Edits to a minibinder designed against SdhE

The target is the FAD assembly factor SdhE from Marinicella.

Target sequence: METANHDRIGYFRWRCRRGMKELDFVLNGFLDQCWNGLNTEDKKLLDELLEEQDMQLWYWMSGQQQPQDPDINALVKQICAAGYHQK

Starting binder sequence: SRRREIKRLLEELVELLEEIAREGEGDPRDIEFLIDMAEEFVRKVERGEYKKRILFEGLDEVEKFASEQDEEHREKLLSIVRKLREVIRQ

Predicted complex (target, then binder):
Amino acid sequence: METANHDRIGYFRWRCRRGMKELDFVLNGFLDQCWNGLNTEDKKLLDELLEEQDMQLWYWMSGQQQPQDPDINALVKQICAAGYHQK
Amino acid sequence: SRRREIKRLLEELVELLEEIAREGEGDPRDIEFLIDMAEEFVRKVERGEYKKRILFEGLDEVEKFASEQDEEHREKLLSIVRKLREVIRQ
């Protein structure tokens, strides 16, 4: 039997540790504010996003480029809205 | 199979990390992400959705944690890590 209630935020916190100060700031801020609102599909999409190289994530998070995938693009905008306005 | 062996070793890692957490007096947050990470790897391996690079990065984290443990736990952790690297690399 699987322990279905185990919270996997620790996995995502580890995945969000990129070693770039601004990228780490925005990704951790997003988790702090939005984690409890993410459903299973959101978490799968986040896992896919975090497979990208740090420079690609930076270009997206800084607004220099936009992802072509509309689901990824919406997630990036959600991350930026939450992560850059954390308190 | 290789996948089955990786899963077995990851499950062994989870059990050891949970044992260390129960026995430790330290801040459980130091180990929390490792347990979360290892359990997620078990699920990904079960579904055939793992990536070798991410697994190796996770094993590097386990090694860093192991270096901070007493000799008994360190050797057990490093033994599991070594076996995982061997099987994954094949």

All structures and binding outcomes described here are computational predictions, and none has been measured.

Predicted binding of the target after F33M improves greatly. In the starting binder, F33 on helix 2 rests against the target's W14. Methionine keeps that contact and also reaches target R17, perhaps because a flexible, unbranched side chain can follow this surface more closely than a rigid ring. Further away, binder R53 gains a hydrogen bond to the backbone of target E51, and binder I54 comes against target R15. This mutant becomes the parent sequence, meaning the best design so far, on which subsequent edits are made and against which they are judged.

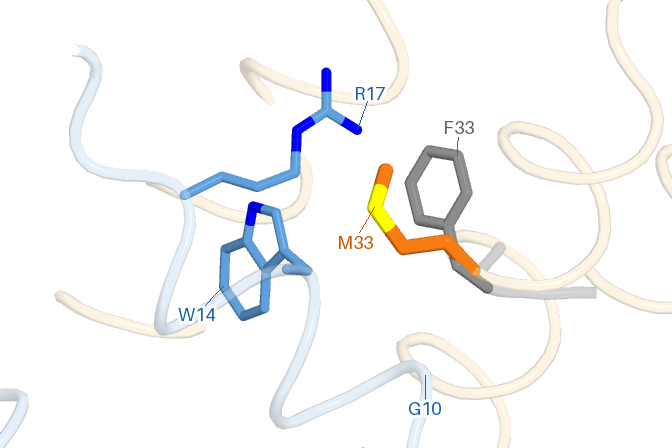
F33M beside target G10, W14 and R17, with the old side chain in gray, the new one in orange and target residues in blue. Here and below, any dashes link polar atoms that lie close in one sampled model; the text follows the consensus of the predictions, so the two can differ.

Consider K44E, which tends to worsen binding in the model. Binder K44, on helix 2, lies along target Y11 and forms a salt bridge with target D47. Glutamate has neither contact and instead hydrogen bonds to target H6, plausibly turning away from an aspartate that now repels it. Binder D36 and E40 gain contacts in the stretch from target H6 to R8, but binder K51 loses its salt bridge to target E51, and the new contacts of R53 and I54 disappear. The gains at one end apparently fail to cover the losses at the other, and K44 stays.

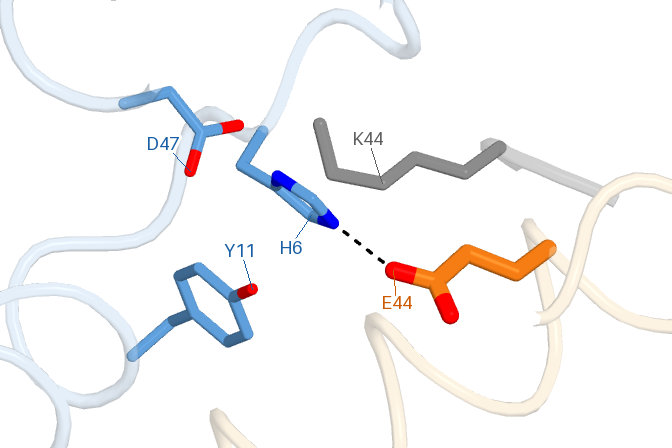
K44E with target H6, Y11 and D47.

The K44W mutant's predicted grip on the target is far looser than before. The model cannot place this binder reliably, so its contacts cannot be interpreted. Tryptophan might in principle stack with target Y11, but it is much bulkier than lysine and has no charge to offer target D47. Both replacements at position 44 remove the positive charge and both fare worse, which suggests that the salt bridge is worth keeping.

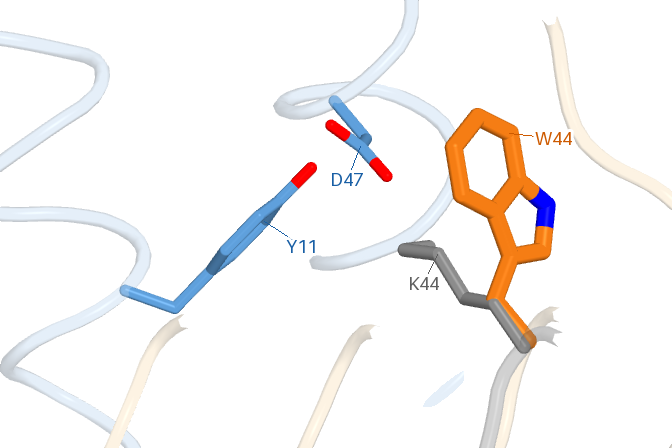
K44W laid onto the parent's pose, with target Y11 and D47.

Modelled binding after F41V deteriorates sharply. In the parent sequence, F41 on helix 2 touches both Y11 and W14 of the target, while the mutant yields no dependable bound arrangement. Valine is hydrophobic but short, and it probably cannot fill the space that the phenyl ring occupies beside those aromatic residues.

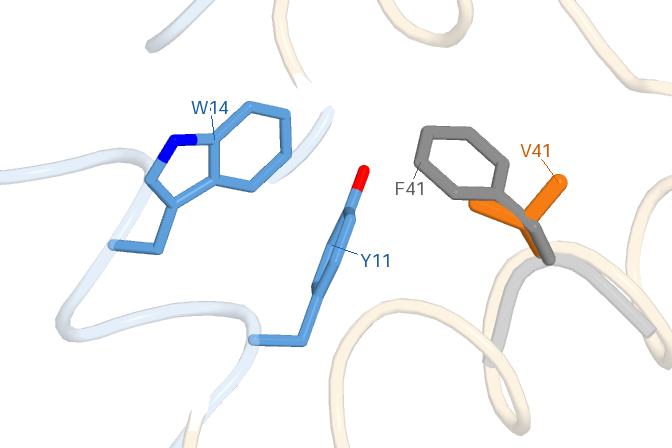
F41V with target Y11 and W14.

Consider F41L, which is expected to weaken binding. Leucine keeps no consistent contact with the target, whereas phenylalanine meets both Y11 and W14. Binder M33 gains a contact with target G10, but I54 comes away from target R15. The setback is smaller than with valine, as would fit a side chain closer in size to the original. Hydrophobicity alone seems insufficient here, and F41 is retained, probably for the reach and flat face of its ring.

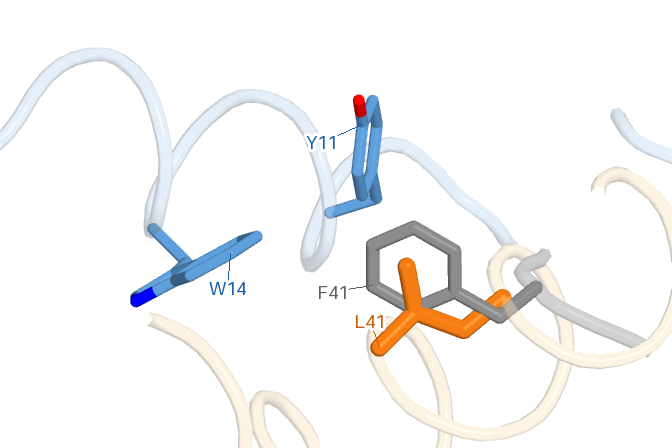
F41L with target Y11 and W14.

The D36E mutant's computed hold on the target is looser than the parent's. Binder D36, on helix 2, sits against target R8 and G10 and hydrogen bonds to the G10 backbone. Glutamate preserves the charge and all these interactions, so the local contacts do not explain the result. The hydrogen bond from binder R53 to the backbone of target E51 is lost, which could mean that the longer side chain shifts the binder a little. D36 stays.

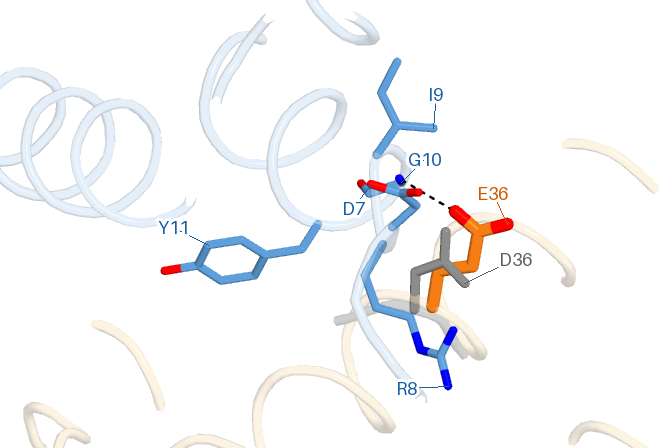
D36E with target residues D7 through Y11.

Predicted binding after M37W/K51R falls off steeply. In the parent sequence, M37 on helix 2 touches target W14, and the binder's loop residue K51 makes a salt bridge with target E51. The mutant has no trustworthy docking position. Since arginine keeps the positive charge, crowding by tryptophan next to W14 is the more obvious suspect, but neither edit is tested alone and neither is kept.

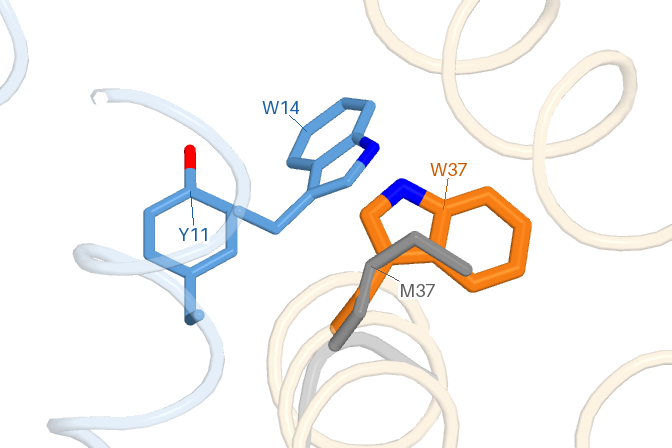
M37W with target Y11 and W14.

Consider D36L/E61K, which is predicted to worsen binding greatly. Here too the model settles on no credible complex. Leucine lacks the carboxylate with which D36 can accept a hydrogen bond from the backbone of target G10. On helix 3, E61 lies against target W14, and lysine reverses its charge near a target surface that carries R17. Either change could be harmful, and their effects cannot be separated.

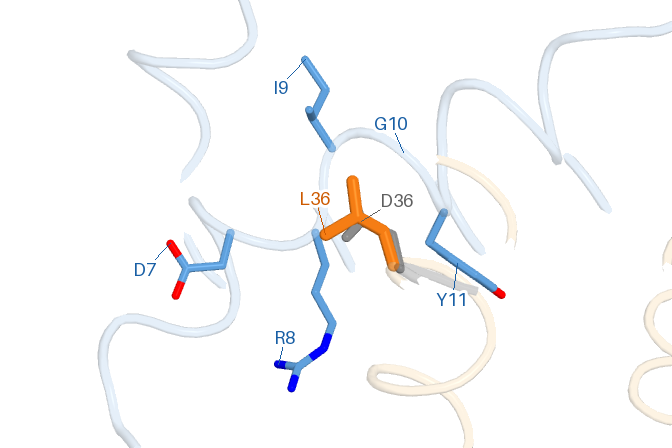
D36L laid onto the parent's pose, with target residues D7 through Y11.

The E57W mutant's grip on the target is modelled as looser than before. Binder E57, on helix 3, touches target W14, and tryptophan touches the same residue without finding another partner. The contacts give no clear reason for the decline. One possibility is that an acidic side chain suits this arginine-rich part of the target better than a large neutral ring. The parent sequence keeps E57.

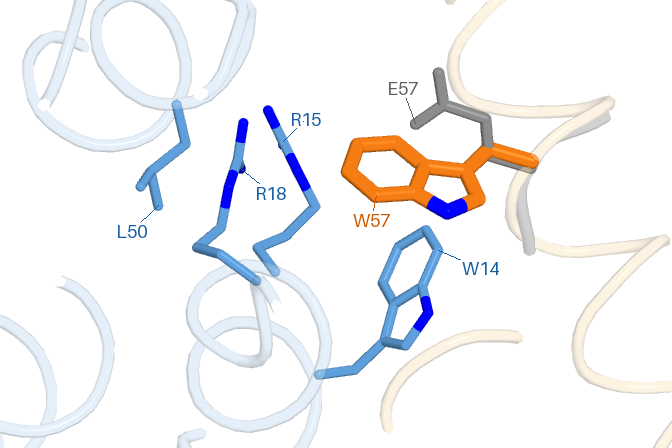
E57W with target W14, R15, R18 and L50.

Computed binding after R43K/K51S deteriorates. Binder R43, on helix 2, sits close to target R8, pairing like charges. Lysine comes into contact with R8 but leaves that mismatch in place. In the loop, serine only grazes target E51, where K51 forms a salt bridge. Losing a favorable charge pair while keeping an unfavorable one would account for the result, although the share of each edit is unknown. Both are dropped.

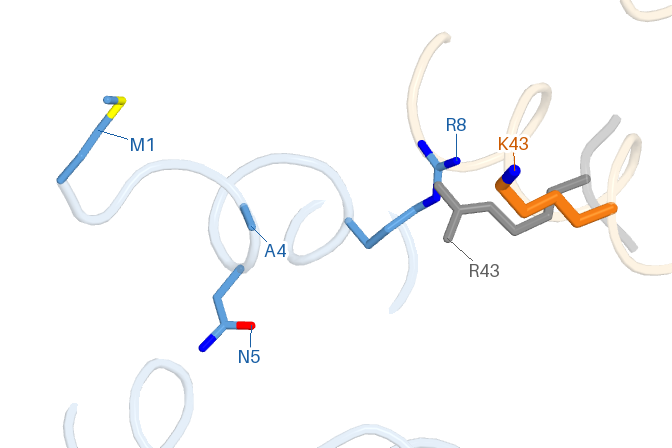
R43K with target M1, A4, N5 and R8.

Consider M37V/E61T, which tends to improve binding in the model. Binder M37 touches only target W14, whereas valine touches both Y11 and W14. At position 61, threonine keeps the contact that glutamate has with W14 and adds a hydrogen bond to it. Binder M33 also gains contact with target G10, while E39 eases away from target R8. The shorter side chains may let helices 2 and 3 settle more closely around the tryptophan, though neither edit can be credited separately. Both enter the parent sequence.

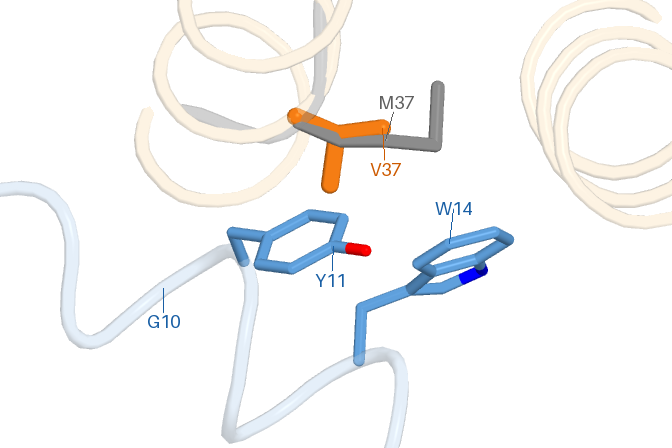
M37V with target G10, Y11 and W14.

The G58F/T61V mutant's predicted hold on the target is much weaker than that of the new parent sequence. Binder G58, on helix 3, only brushes target W14, and phenylalanine makes a fuller contact with it. However, valine at 61 lacks the hydroxyl of threonine, loses the hydrogen bond and scarcely reaches W14, and binder F41 loses its own contact with that residue. The added ring may displace W14 from its established partners, the missing hydrogen bond may matter, or both. G58 and T61 remain.

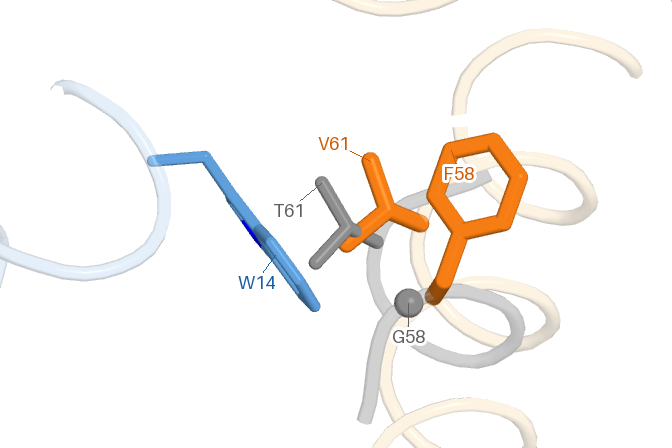
G58F and T61V with target W14.

Modelled binding after D36R deteriorates severely. Aspartate at this position touches target R8 and G10 and bonds to the G10 backbone, but with arginine the binder finds no reliable placement. A long, positive side chain would probably be repelled by R8, and it cannot accept a hydrogen bond as aspartate does. Given that even glutamate fares worse, the position appears sensitive to length as well as charge.

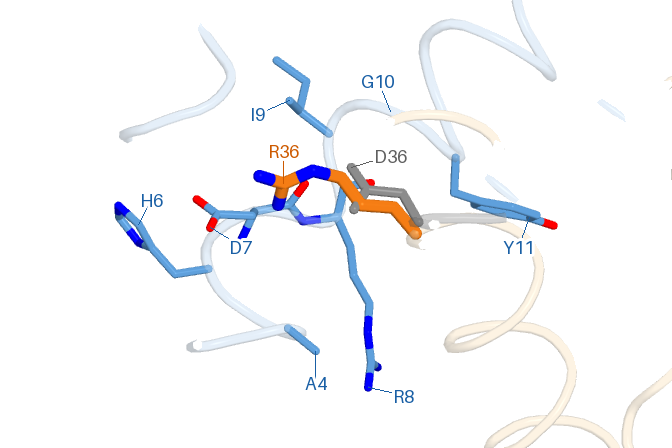
D36R laid onto the parent's pose, with target A4 and residues H6 through Y11.

Consider D36L/E40F, which is expected to worsen binding. In the parent sequence, E40 on helix 2 lies against target R8 and Y11 and forms a salt bridge with R8, although it is also near the like charge of target D47. The mutant docks differently, with L36 against target Y11 and F40 against target R15. Removing both acids probably releases the binder from R8 and the G10 backbone, and the new hydrophobic contacts do not appear to compensate. The parent sequence is unchanged.

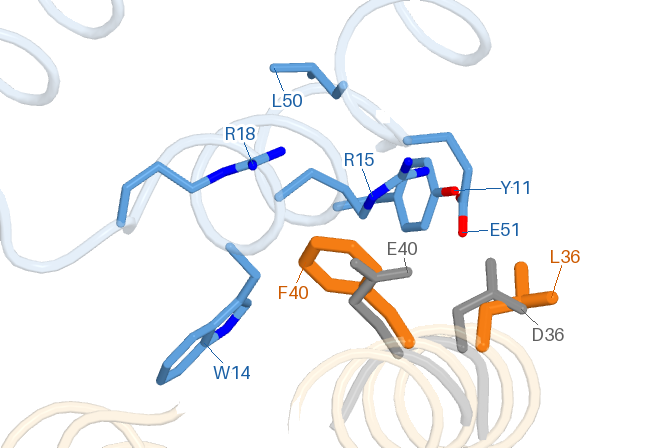
D36L and E40F with target Y11, W14, R15, R18, L50 and E51, the old binder being laid onto the new pose.

The E18K/D36L mutant's computed grip on the target is far looser than before. Binder position 18, on helix 1, has no lasting target contact with either side chain. L36 touches target D7 in place of R8 and G10, and the backbone hydrogen bond is gone. Binder E40 no longer sits close to target D47, but any relief of repulsion is evidently not enough. Every mutant containing D36L fares worse, which points to the leucine, although it is never tested alone and an indirect effect of E18K is possible. Neither edit is carried forward.

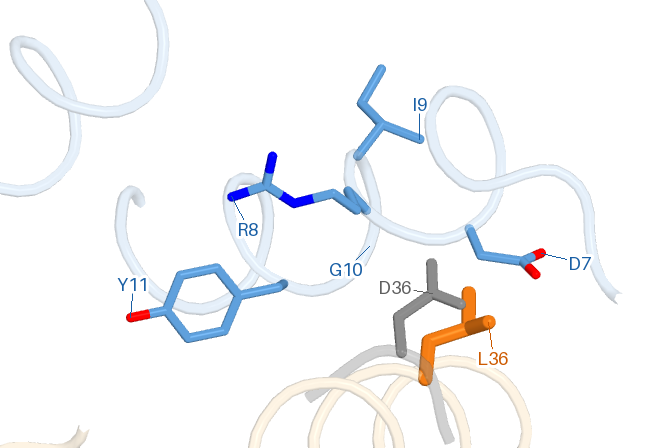
D36L with target residues D7 through Y11.

Predicted binding after R43D/K76R improves. Where binder R43 places a positive charge beside target R8, aspartate forms a salt bridge with it. Position 76, on helix 4, stays clear of the target as either lysine or arginine. Turning repulsion into attraction is therefore the likely source of the gain, though no mutant isolates it. Both edits join the parent sequence.

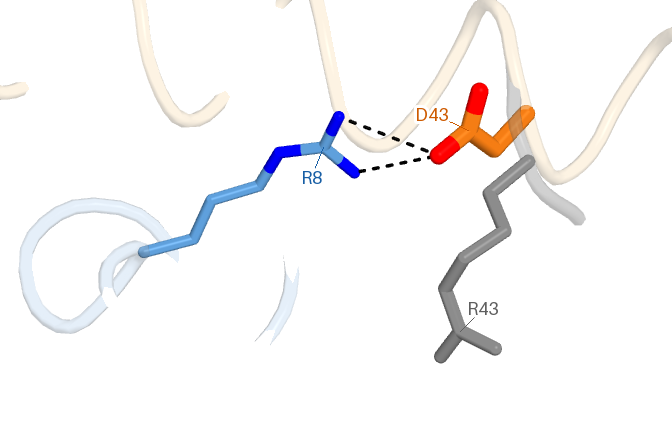
R43D with target R8.

Consider M33F, which restores the starting residue and tends to worsen binding in the model. Methionine touches target G10, W14 and R17, while phenylalanine keeps G10 and W14 but misses R17. Binder T61 also loses its packing against W14. Methionine is thus preferred in both backgrounds, and in each it is the side chain that reaches R17. M33 is retained.

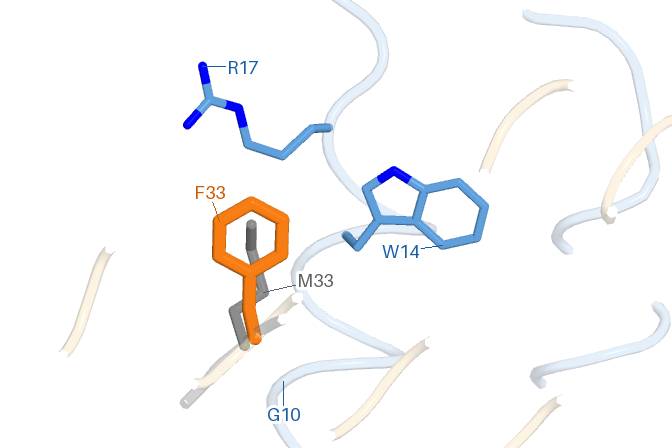
M33F with target G10, W14 and R17.

The best design overall carries F33M/M37V/R43D/E61T/K76R. It is predicted to bind far better than the starting binder, and its interface is modelled with confidence.

Final binder sequence: SRRREIKRLLEELVELLEEIAREGEGDPRDIEMLIDVAEEFVDKVERGEYKKRILFEGLDTVEKFASEQDEEHRERLLSIVRKLREVIRQ

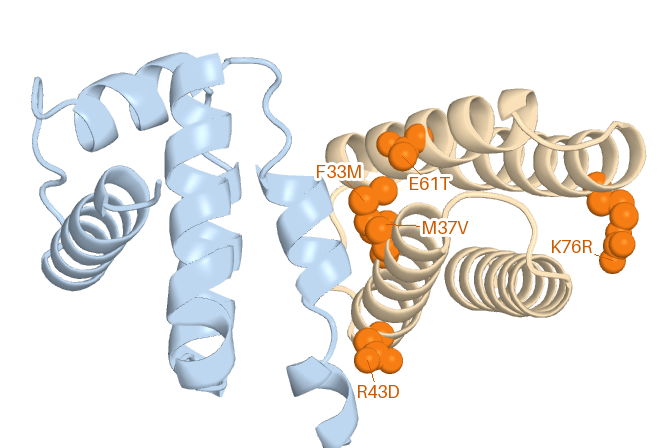
The final complex, with the target in pale blue, the binder in pale orange and side chains that differ from the start as orange spheres.

The predictions favor a binder that surrounds the target's W14 and neighboring Y11 with closely fitted side chains from helices 2 and 3. On the binder, that means flexible methionine at 33, reaching to target R17, and phenylalanine at 41, touching both aromatic residues. Valine at 37 and hydrogen-bonding threonine at 61 are favored as a pair, and I54 and E57 complete the enclosure. Around this center, the predictions favor complementary charges. Target R8 draws the binder's acidic E39, E40 and D43, with a short aspartate at 36 bonding to the backbone of target G10, while binder K44 and K51 pair with target D47 and E51, respectively.

The predictions disfavor smaller aliphatic residues at binder position 41, every tested replacement of D36, positive charge facing target R8, and loss of the positive charge at 44 or, in a combined edit, at 51. Added aromatic bulk around W14 is also best avoided, since it fares worse at binder positions 33 and 57 alone, and at 37 and 58 alongside other edits.